# Editing a nanobody against a Pseudoalteromonas orphan protein

A helical tyrosine stands out at this site, offering both a ring to lean against and a hydrogen-bonding partner. It belongs to the target, an orphan protein from unclassified Pseudoalteromonas, possibly shown as a single domain.

Target sequence: MENDINMLSEHIMDLDNLKIEYNPKVIESLKEIREWSMEYVSEQFNAGLSLEDATKKLSTELNKNHPNLTDETIYNIFIYVHFYLCR

Starting nanobody: QVQLQESGGGLVQAGGSLRLSCAASRSEGTIVAMNWYRQPPGMQRELVATIFSFGFTKYADSVKGRFTISRDRARNTVYLQMNSLKPEDTGVYYCNAVLGNPEEQKLEEYWGQGTQVTVSS

Here is the predicted structure of the unmutated complex.
Amino acid sequence: MENDINMLSEHIMDLDNLKIEYNPKVIESLKEIREWSMEYVSEQFNAGLSLEDATKKLSTELNKNHPNLTDETIYNIFIYVHFYLCR
Amino acid sequence: QVQLQESGGGLVQAGGSLRLSCAASRSEGTIVAMNWYRQPPGMQRELVATIFSFGFTKYADSVKGRFTISRDRARNTVYLQMNSLKPEDTGVYYCNAVLGNPEEQKLEEYWGQGTQVTVSS
């Protein structure tokens, strides 16, 4: 599951419009991780942390809860989170 | 759209230091992250360092503790301070910007032309 998630992570912005057929469970799993990551950072920020510190905590939680995600996947998740929070 | 101009590359002996600069033109999108990549001779381009819009930084394991990415928002410039250089750090260093396009929910990447870094033993 996470190895397949890693292969999909470059498409993190386009999960609803993929040109190549992927296992729907893999797509759903990556969607859940990215949305959870967005909500996590927002919650930490609302609790008084800087967005930088909230992102640092997100990195720790992703490594804990999803230890097989590659650095590239973590990067793509961070790109997604920063894109929507910088809006 | 953004144009990126790298500078600061050159020849340096092992153990030395260099500071790369990447000046960015004004952008019509939101910059999400700025990256430094490098391409060693005969190898693929690899990510070296990232600075995200909120200031969080990440580094490749091979450069942690030696390289520092930073940003001067007033000059719209990103820097890579490279200390304790090794011959293995030799390569063409590229600046990369990731911009968000909110209307299409898309990311766009822009690249500089690259600057050569050569570390002699």

All structures and binding effects here are predicted by computation, not measured. Numbering is sequential along each chain, not an antibody scheme.

That tyrosine, Tyr75, meets the binder's Asn35, Thr50 and Phe52. The target's Phe78, Ile79, His82 and Phe83 continue a largely nonpolar surface. Each candidate edits the template, the best design so far, and is compared with it.

## N35L, F52Y and K58A

What do these edits do around the target's Tyr75 and Phe78?

Result: The candidate ranks far worse, with no reliable pose. Leucine cannot reproduce binder Asn35's hydrogen bond to Tyr75, tyrosine adds a hydroxyl amid nonpolar contacts, and alanine probably cannot reach Phe78 as binder Lys58 does. Any could be responsible.

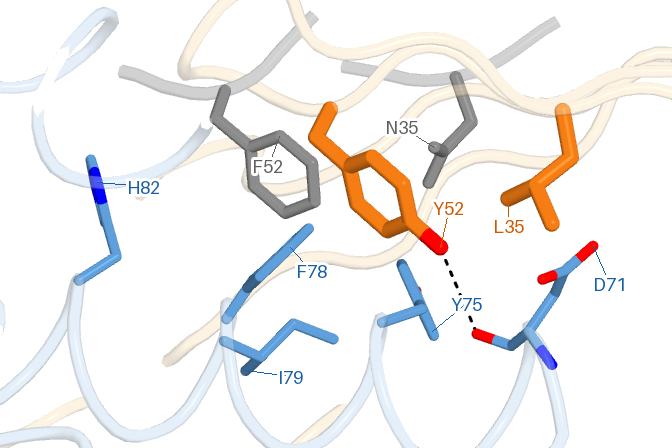
F52Y and N35L near target Tyr75 and Phe78, with old side chains gray, new ones orange and target residues blue. Each close-up shows one of several predicted models, with close polar atoms joined by dashes; the description keeps to bonds found in a majority of the models.

## G55Y, F56Y and L107Y

How do tyrosines fare across CDR2 and CDR3?

Result: They are predicted to be very harmful together, leaving placement uncertain. In the template, Gly55 grazes target Glu52, Phe56 lies against target Thr55, Lys56 and Phe78, and Leu107 meets target Met13, Ile79 and Phe83. Added bulk may crowd these positions.

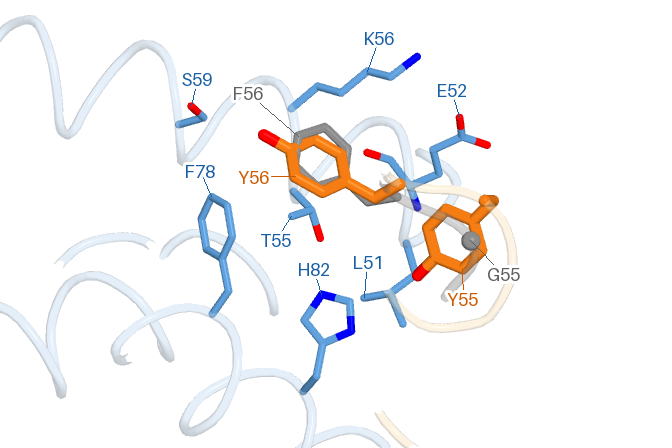
F56Y and G55Y near target Glu52, Thr55, Lys56 and Phe78.

## N35D and L107N

What follows from making these positions more polar?

Result: This is a far poorer predicted binder, without a dependable pose. Aspartate puts charge beside target Tyr75, while asparagine replaces leucine's nonpolar contacts with an amide. Either may be costly to shield from water.

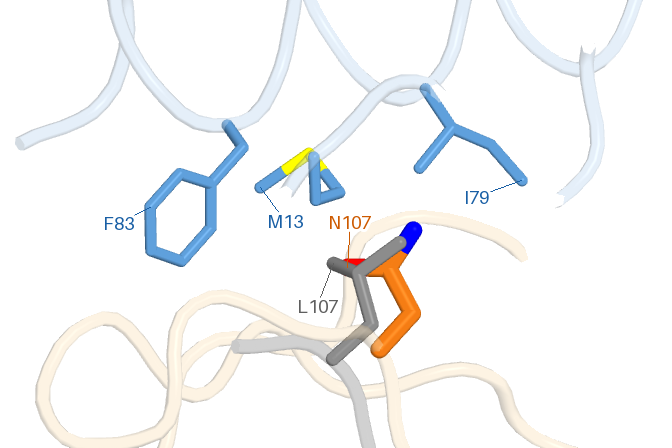
L107N beside target Met13, Ile79 and Phe83.

## F52I

Can isoleucine replace this CDR2 ring?

Result: The edit is computed to be strongly unfavorable, and no trustworthy pose emerges. Binder Phe52 spans target Tyr75, Phe78, Ile79 and His82. Isoleucine is also hydrophobic, so the ring's shape and reach probably matter.

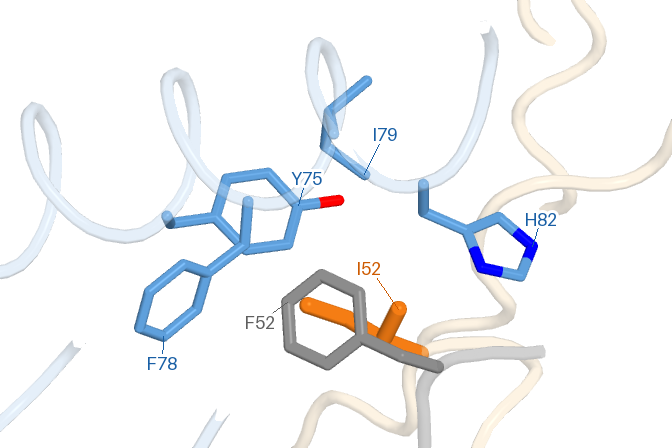
F52I among target Tyr75, Phe78, Ile79 and His82.

## S53W, N101V and P102I

What does more hydrophobic surface do at the rim?

Result: The candidate ranks worse. Binder Trp53 and Ile102 turn glancing contacts into fuller ones with target Cys86 and Arg87, respectively, while Val101 still only brushes target Phe83. These contacts do not explain the decline.

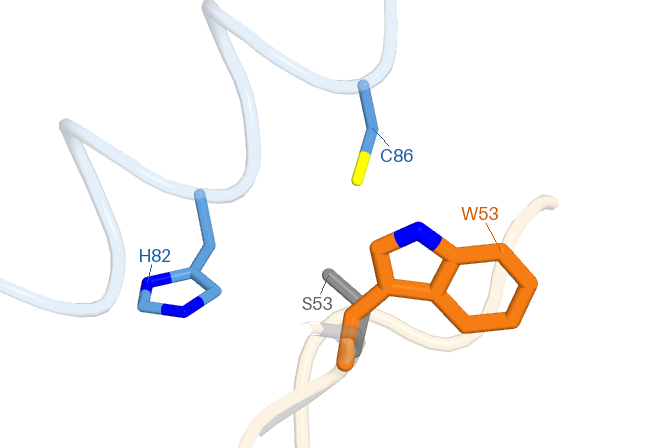
S53W near target His82 and Cys86.

## L107F

Does a ring suit this CDR3 position?

Result: Phenylalanine is predicted to be very harmful, leaving the complex unresolved. The space binder Leu107 occupies among target Met13, Ile79 and Phe83 may not accommodate a broad, rigid ring.

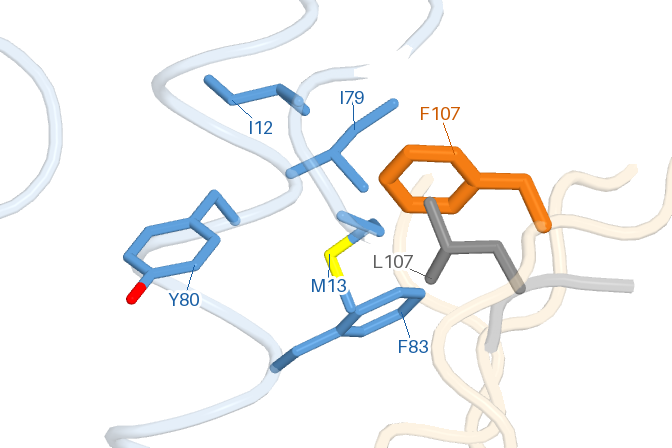
L107F near target Met13, Ile79 and Phe83.

## V32I and L107F

What if a CDR1 edit accompanies that ring?

Result: Again the candidate ranks far worse and lacks a credible pose. Binder Val32 normally contacts target Ile79, His82 and Phe83. Since L107F alone has this effect, little can be inferred about V32I.

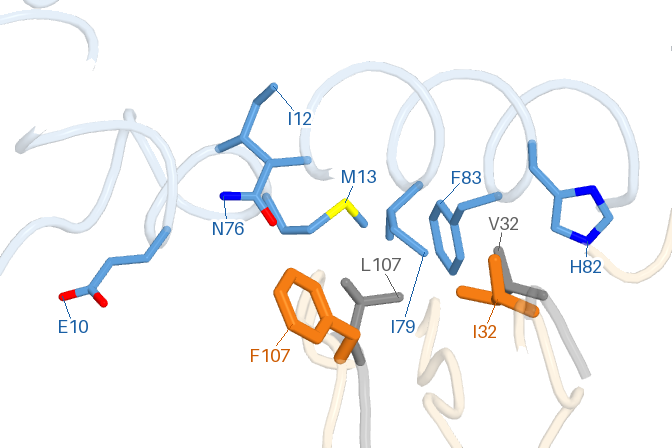
L107F and V32I around target Met13, Ile79, His82 and Phe83.

## L107E

Can a charge take leucine's place?

Result: Glutamate makes a much poorer predicted binder, with no settled placement. Target Met13, Ile79 and Phe83 offer nothing obvious to compensate a carboxylate for lost water.

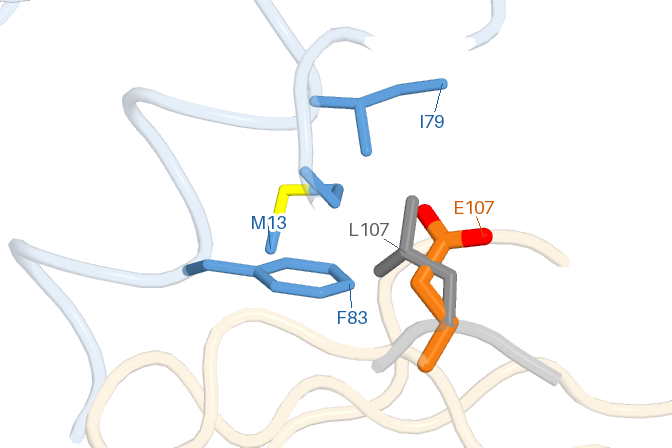
L107E beside target Met13, Ile79 and Phe83.

## V32I and N101V

How do these edits fare as a pair?

Result: They are predicted to be helpful, and the candidate becomes the template. Binder Ile32 keeps valine's contacts with target Ile79, His82 and Phe83, perhaps filling the space better. Binder Val101, like asparagine, only skims Phe83. Neither edit's contribution is isolated.

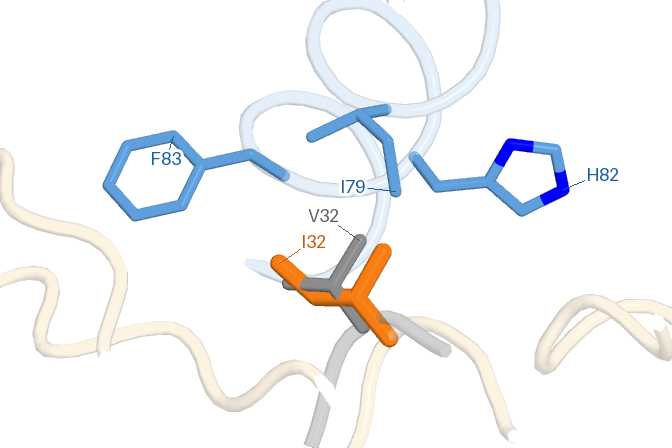
V32I against target Ile79, His82 and Phe83.

## L107P

What does proline do here?

Result: It ranks worse. Binder Pro107 keeps target Met13 but exchanges Ile79 for Phe83. Binder Lys106 gains a salt bridge to target Asp14, while the binder's Ile32, Phe54 and Phe56 lose target Ile79, Leu85 and Ser59, respectively. Proline may reshape the loop and loosen the fit.

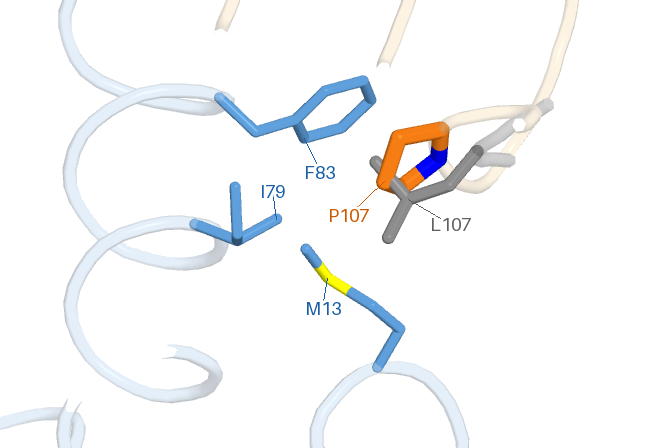
L107P near target Met13, Ile79 and Phe83.

## A33M, F52Y and F54L

What happens when CDR1 and CDR2 change together?

Result: The combination is computed to be highly unfavorable, with no convincing pose. Methionine may crowd target Tyr75 and Ile79, which binder Ala33 only grazes. The other edits alter the central Phe52 and remove a ring contacting target Leu51, His82, Leu85 and Cys86, so the cause is unclear.

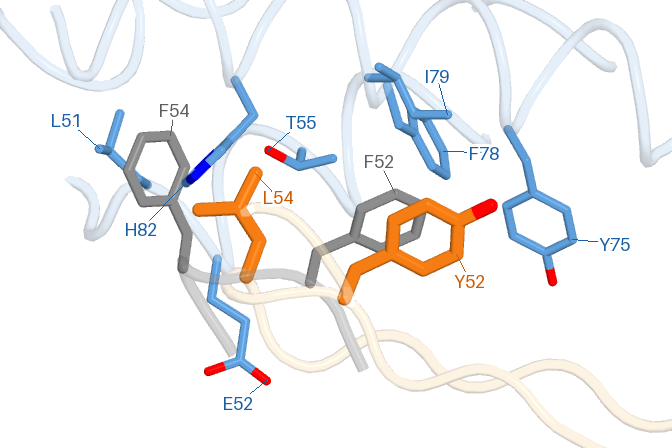
F54L and F52Y near target Leu51, Tyr75, Phe78 and His82.

## K106M

Does this CDR3 charge matter?

Result: Removing it is predicted to be harmless, ranking about level, and the template stays. Both lysine and methionine make only marginal contact with target Phe83, which probably explains the indifference.

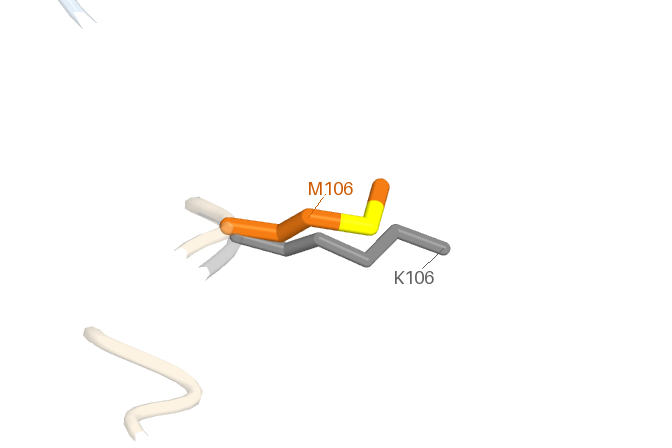
K106M, with no target residue close enough to be drawn.

## N35L and G100K

What comes of removing one polar group and adding another?

Result: The candidate ranks far worse. Binder Leu35 still touches target Tyr75 but loses the hydrogen bond. Binder Lys100 lies against target Phe83 and hydrogen-bonds to its backbone. Meanwhile, binder Val98 loses target Ile79, and binder Gln105 loses its bond to target Tyr84. These losses may outweigh the gains.

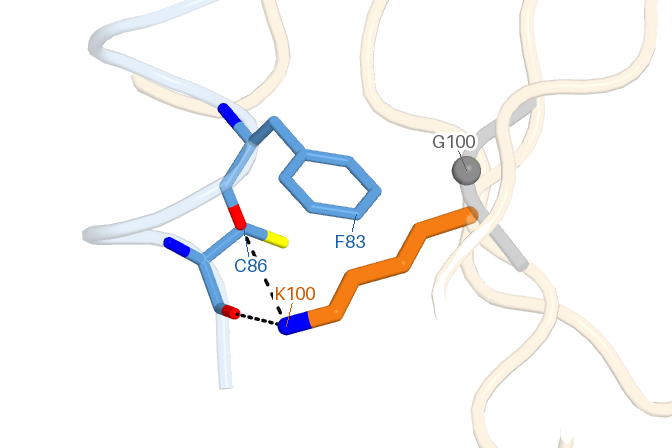
G100K near target Phe83 and Cys86.

## S53K and F54H

How do these polar residues suit CDR2?

Result: They yield a far poorer predicted binder. Binder Lys53 hydrogen-bonds to the backbone of target Cys86. Binder His54 retains Cys86 and target Leu51 but loses target His82 and Leu85. Weaker contact with His82 may contribute, though neither edit is tested alone.

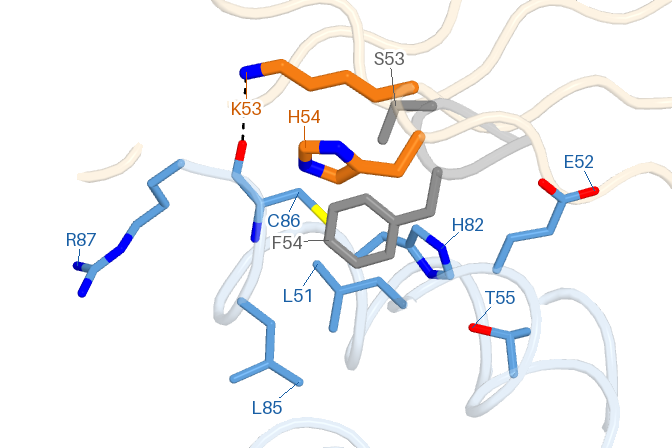
F54H and S53K near target Leu51, His82, Leu85 and Cys86.

## K58M

What does methionine do in place of this lysine?

Result: It is computed to be favorable and joins the template. Binder Lys58 by now only brushes target Asp71 and Ile74, whereas methionine settles against target Ile74 and Tyr75. An uncharged, flexible chain seems to suit this nonpolar patch.

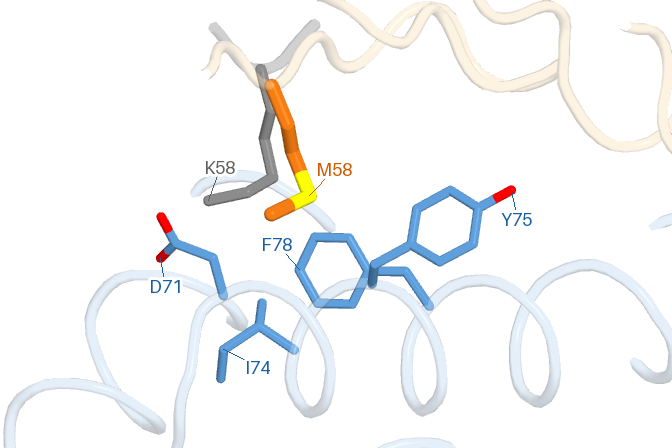
K58M near target Asp71, Ile74, Tyr75 and Phe78.

## I32Q and G100M

Can nonpolar bulk move from CDR1 to CDR3?

Result: The exchange is predicted to be very harmful. Binder Met100 rests against target Phe83, but binder Gln32 loses target Ile79 and scarcely reaches His82 and Phe83. Binder Phe52 also loses target His82. A polar residue at 32 plausibly weakens the core, though methionine may contribute.

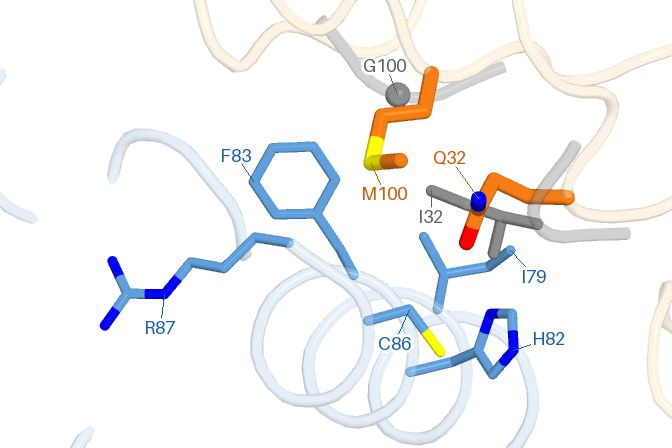
I32Q and G100M near target Ile79, His82 and Phe83.

## T30W, F54S and Q105W

What follows from adding tryptophans while shrinking position 54?

Result: The candidate ranks better and becomes the template. Binder Trp105 trades glutamine's hydrogen bond to target Tyr84 for one to target Met13's backbone, and nestles against Met13, Tyr80, Phe83 and Tyr84. Binder Ser54 gives up target Leu85 and Cys86, keeps Leu51 and His82, and hydrogen-bonds to His82. Binder Trp30 newly grazes Cys86. Trp105 looks important, but the credit belongs to the set.

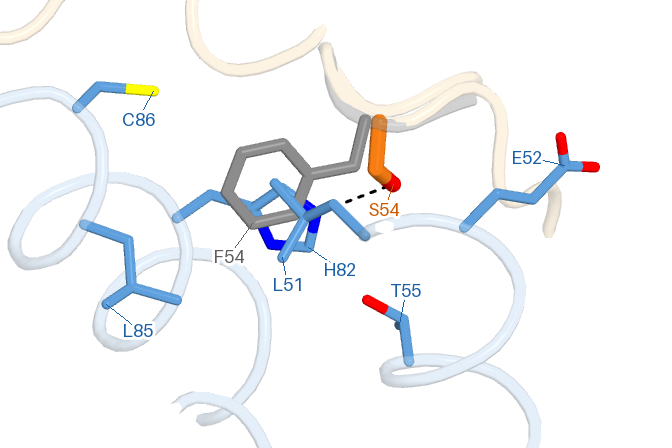
F54S near target Leu51, His82, Leu85 and Cys86.

## T50Y and G55K

Is there room for longer side chains in CDR2?

Result: This is a much poorer predicted binder, in a different pose. Binder position 50 moves from target Tyr75 to Phe83, and Lys55 forms a salt bridge with target Glu10, whereas glycine lay near Glu52. The added bulk may prevent the original fit.

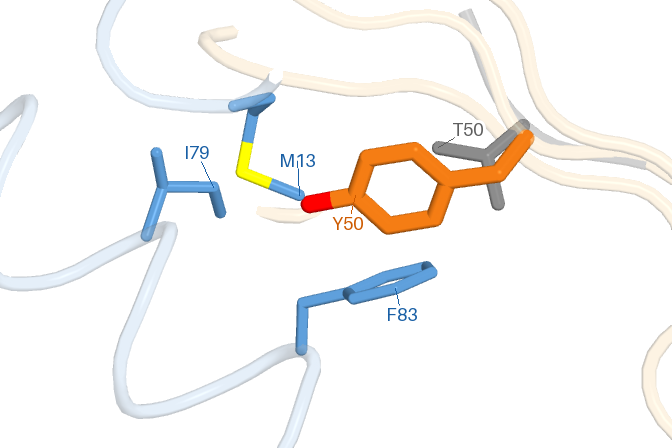
T50Y near target Met13, Ile79 and Phe83, with the old binder laid onto the new pose.

## G100A

What does one methyl group change?

Result: It is computed to be neutral, and the template stays. Binder Ala100 contacts target Phe83 more fully than glycine does, apparently too small a gain to matter.

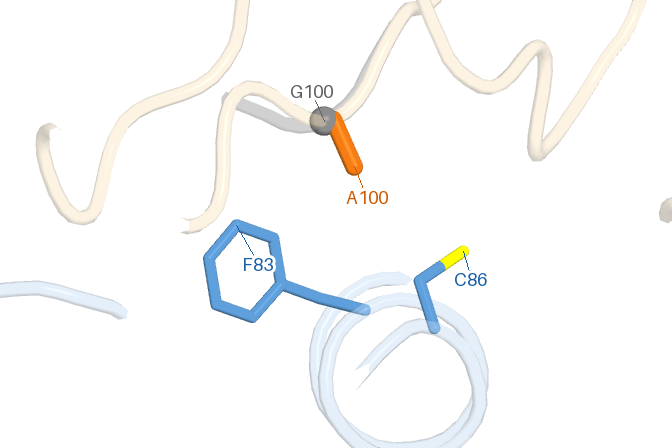
G100A near target Phe83 and Cys86.

## What the target wants

The best design carries T30W, V32I, F54S, K58M, N101V and Q105W. It ranks far better than the start, and its interface is confidently predicted.

Final sequence: QVQLQESGGGLVQAGGSLRLSCAASRSEGWIIAMNWYRQPPGMQRELVATIFSSGFTMYADSVKGRFTISRDRARNTVYLQMNSLKPEDTGVYYCNAVLGVPEEWKLEEYWGQGTQVTVSS

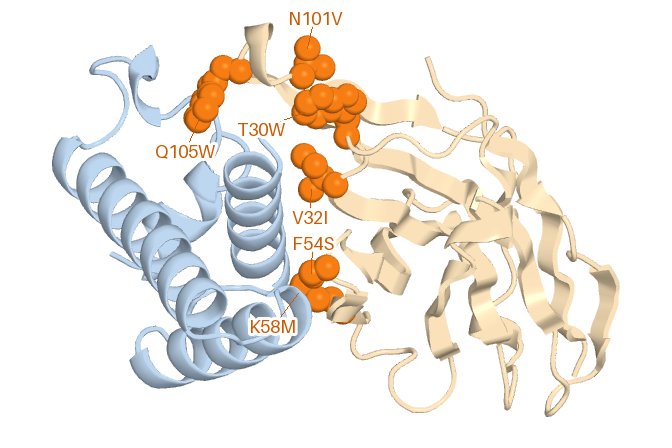
The final complex, with the target pale blue, the binder pale orange and side chains that differ from the start as orange spheres.

The predictions favor close nonpolar coverage of target Tyr75, Phe78, Ile79, His82 and Phe83. Single edits give the firmest guidance for the binder: phenylalanine at 52, leucine at 107 and methionine at 58.

Combined edits suggest a branched hydrophobic residue at 32, tryptophan at 105 and small side chains at 50 and 55, with Phe56 kept against target Phe78. Polar groups appear to suit positions with a partner, as binder Asn35 has in target Tyr75 and binder Ser54 in target His82. Binder Asp61 remains near target Asp71, a possible repulsion left untested.

The predictions argue against isoleucine at 52 and against an aromatic ring, a negative charge or proline at 107. They also discourage trading central contacts for new hydrogen bonds or salt bridges at the rim.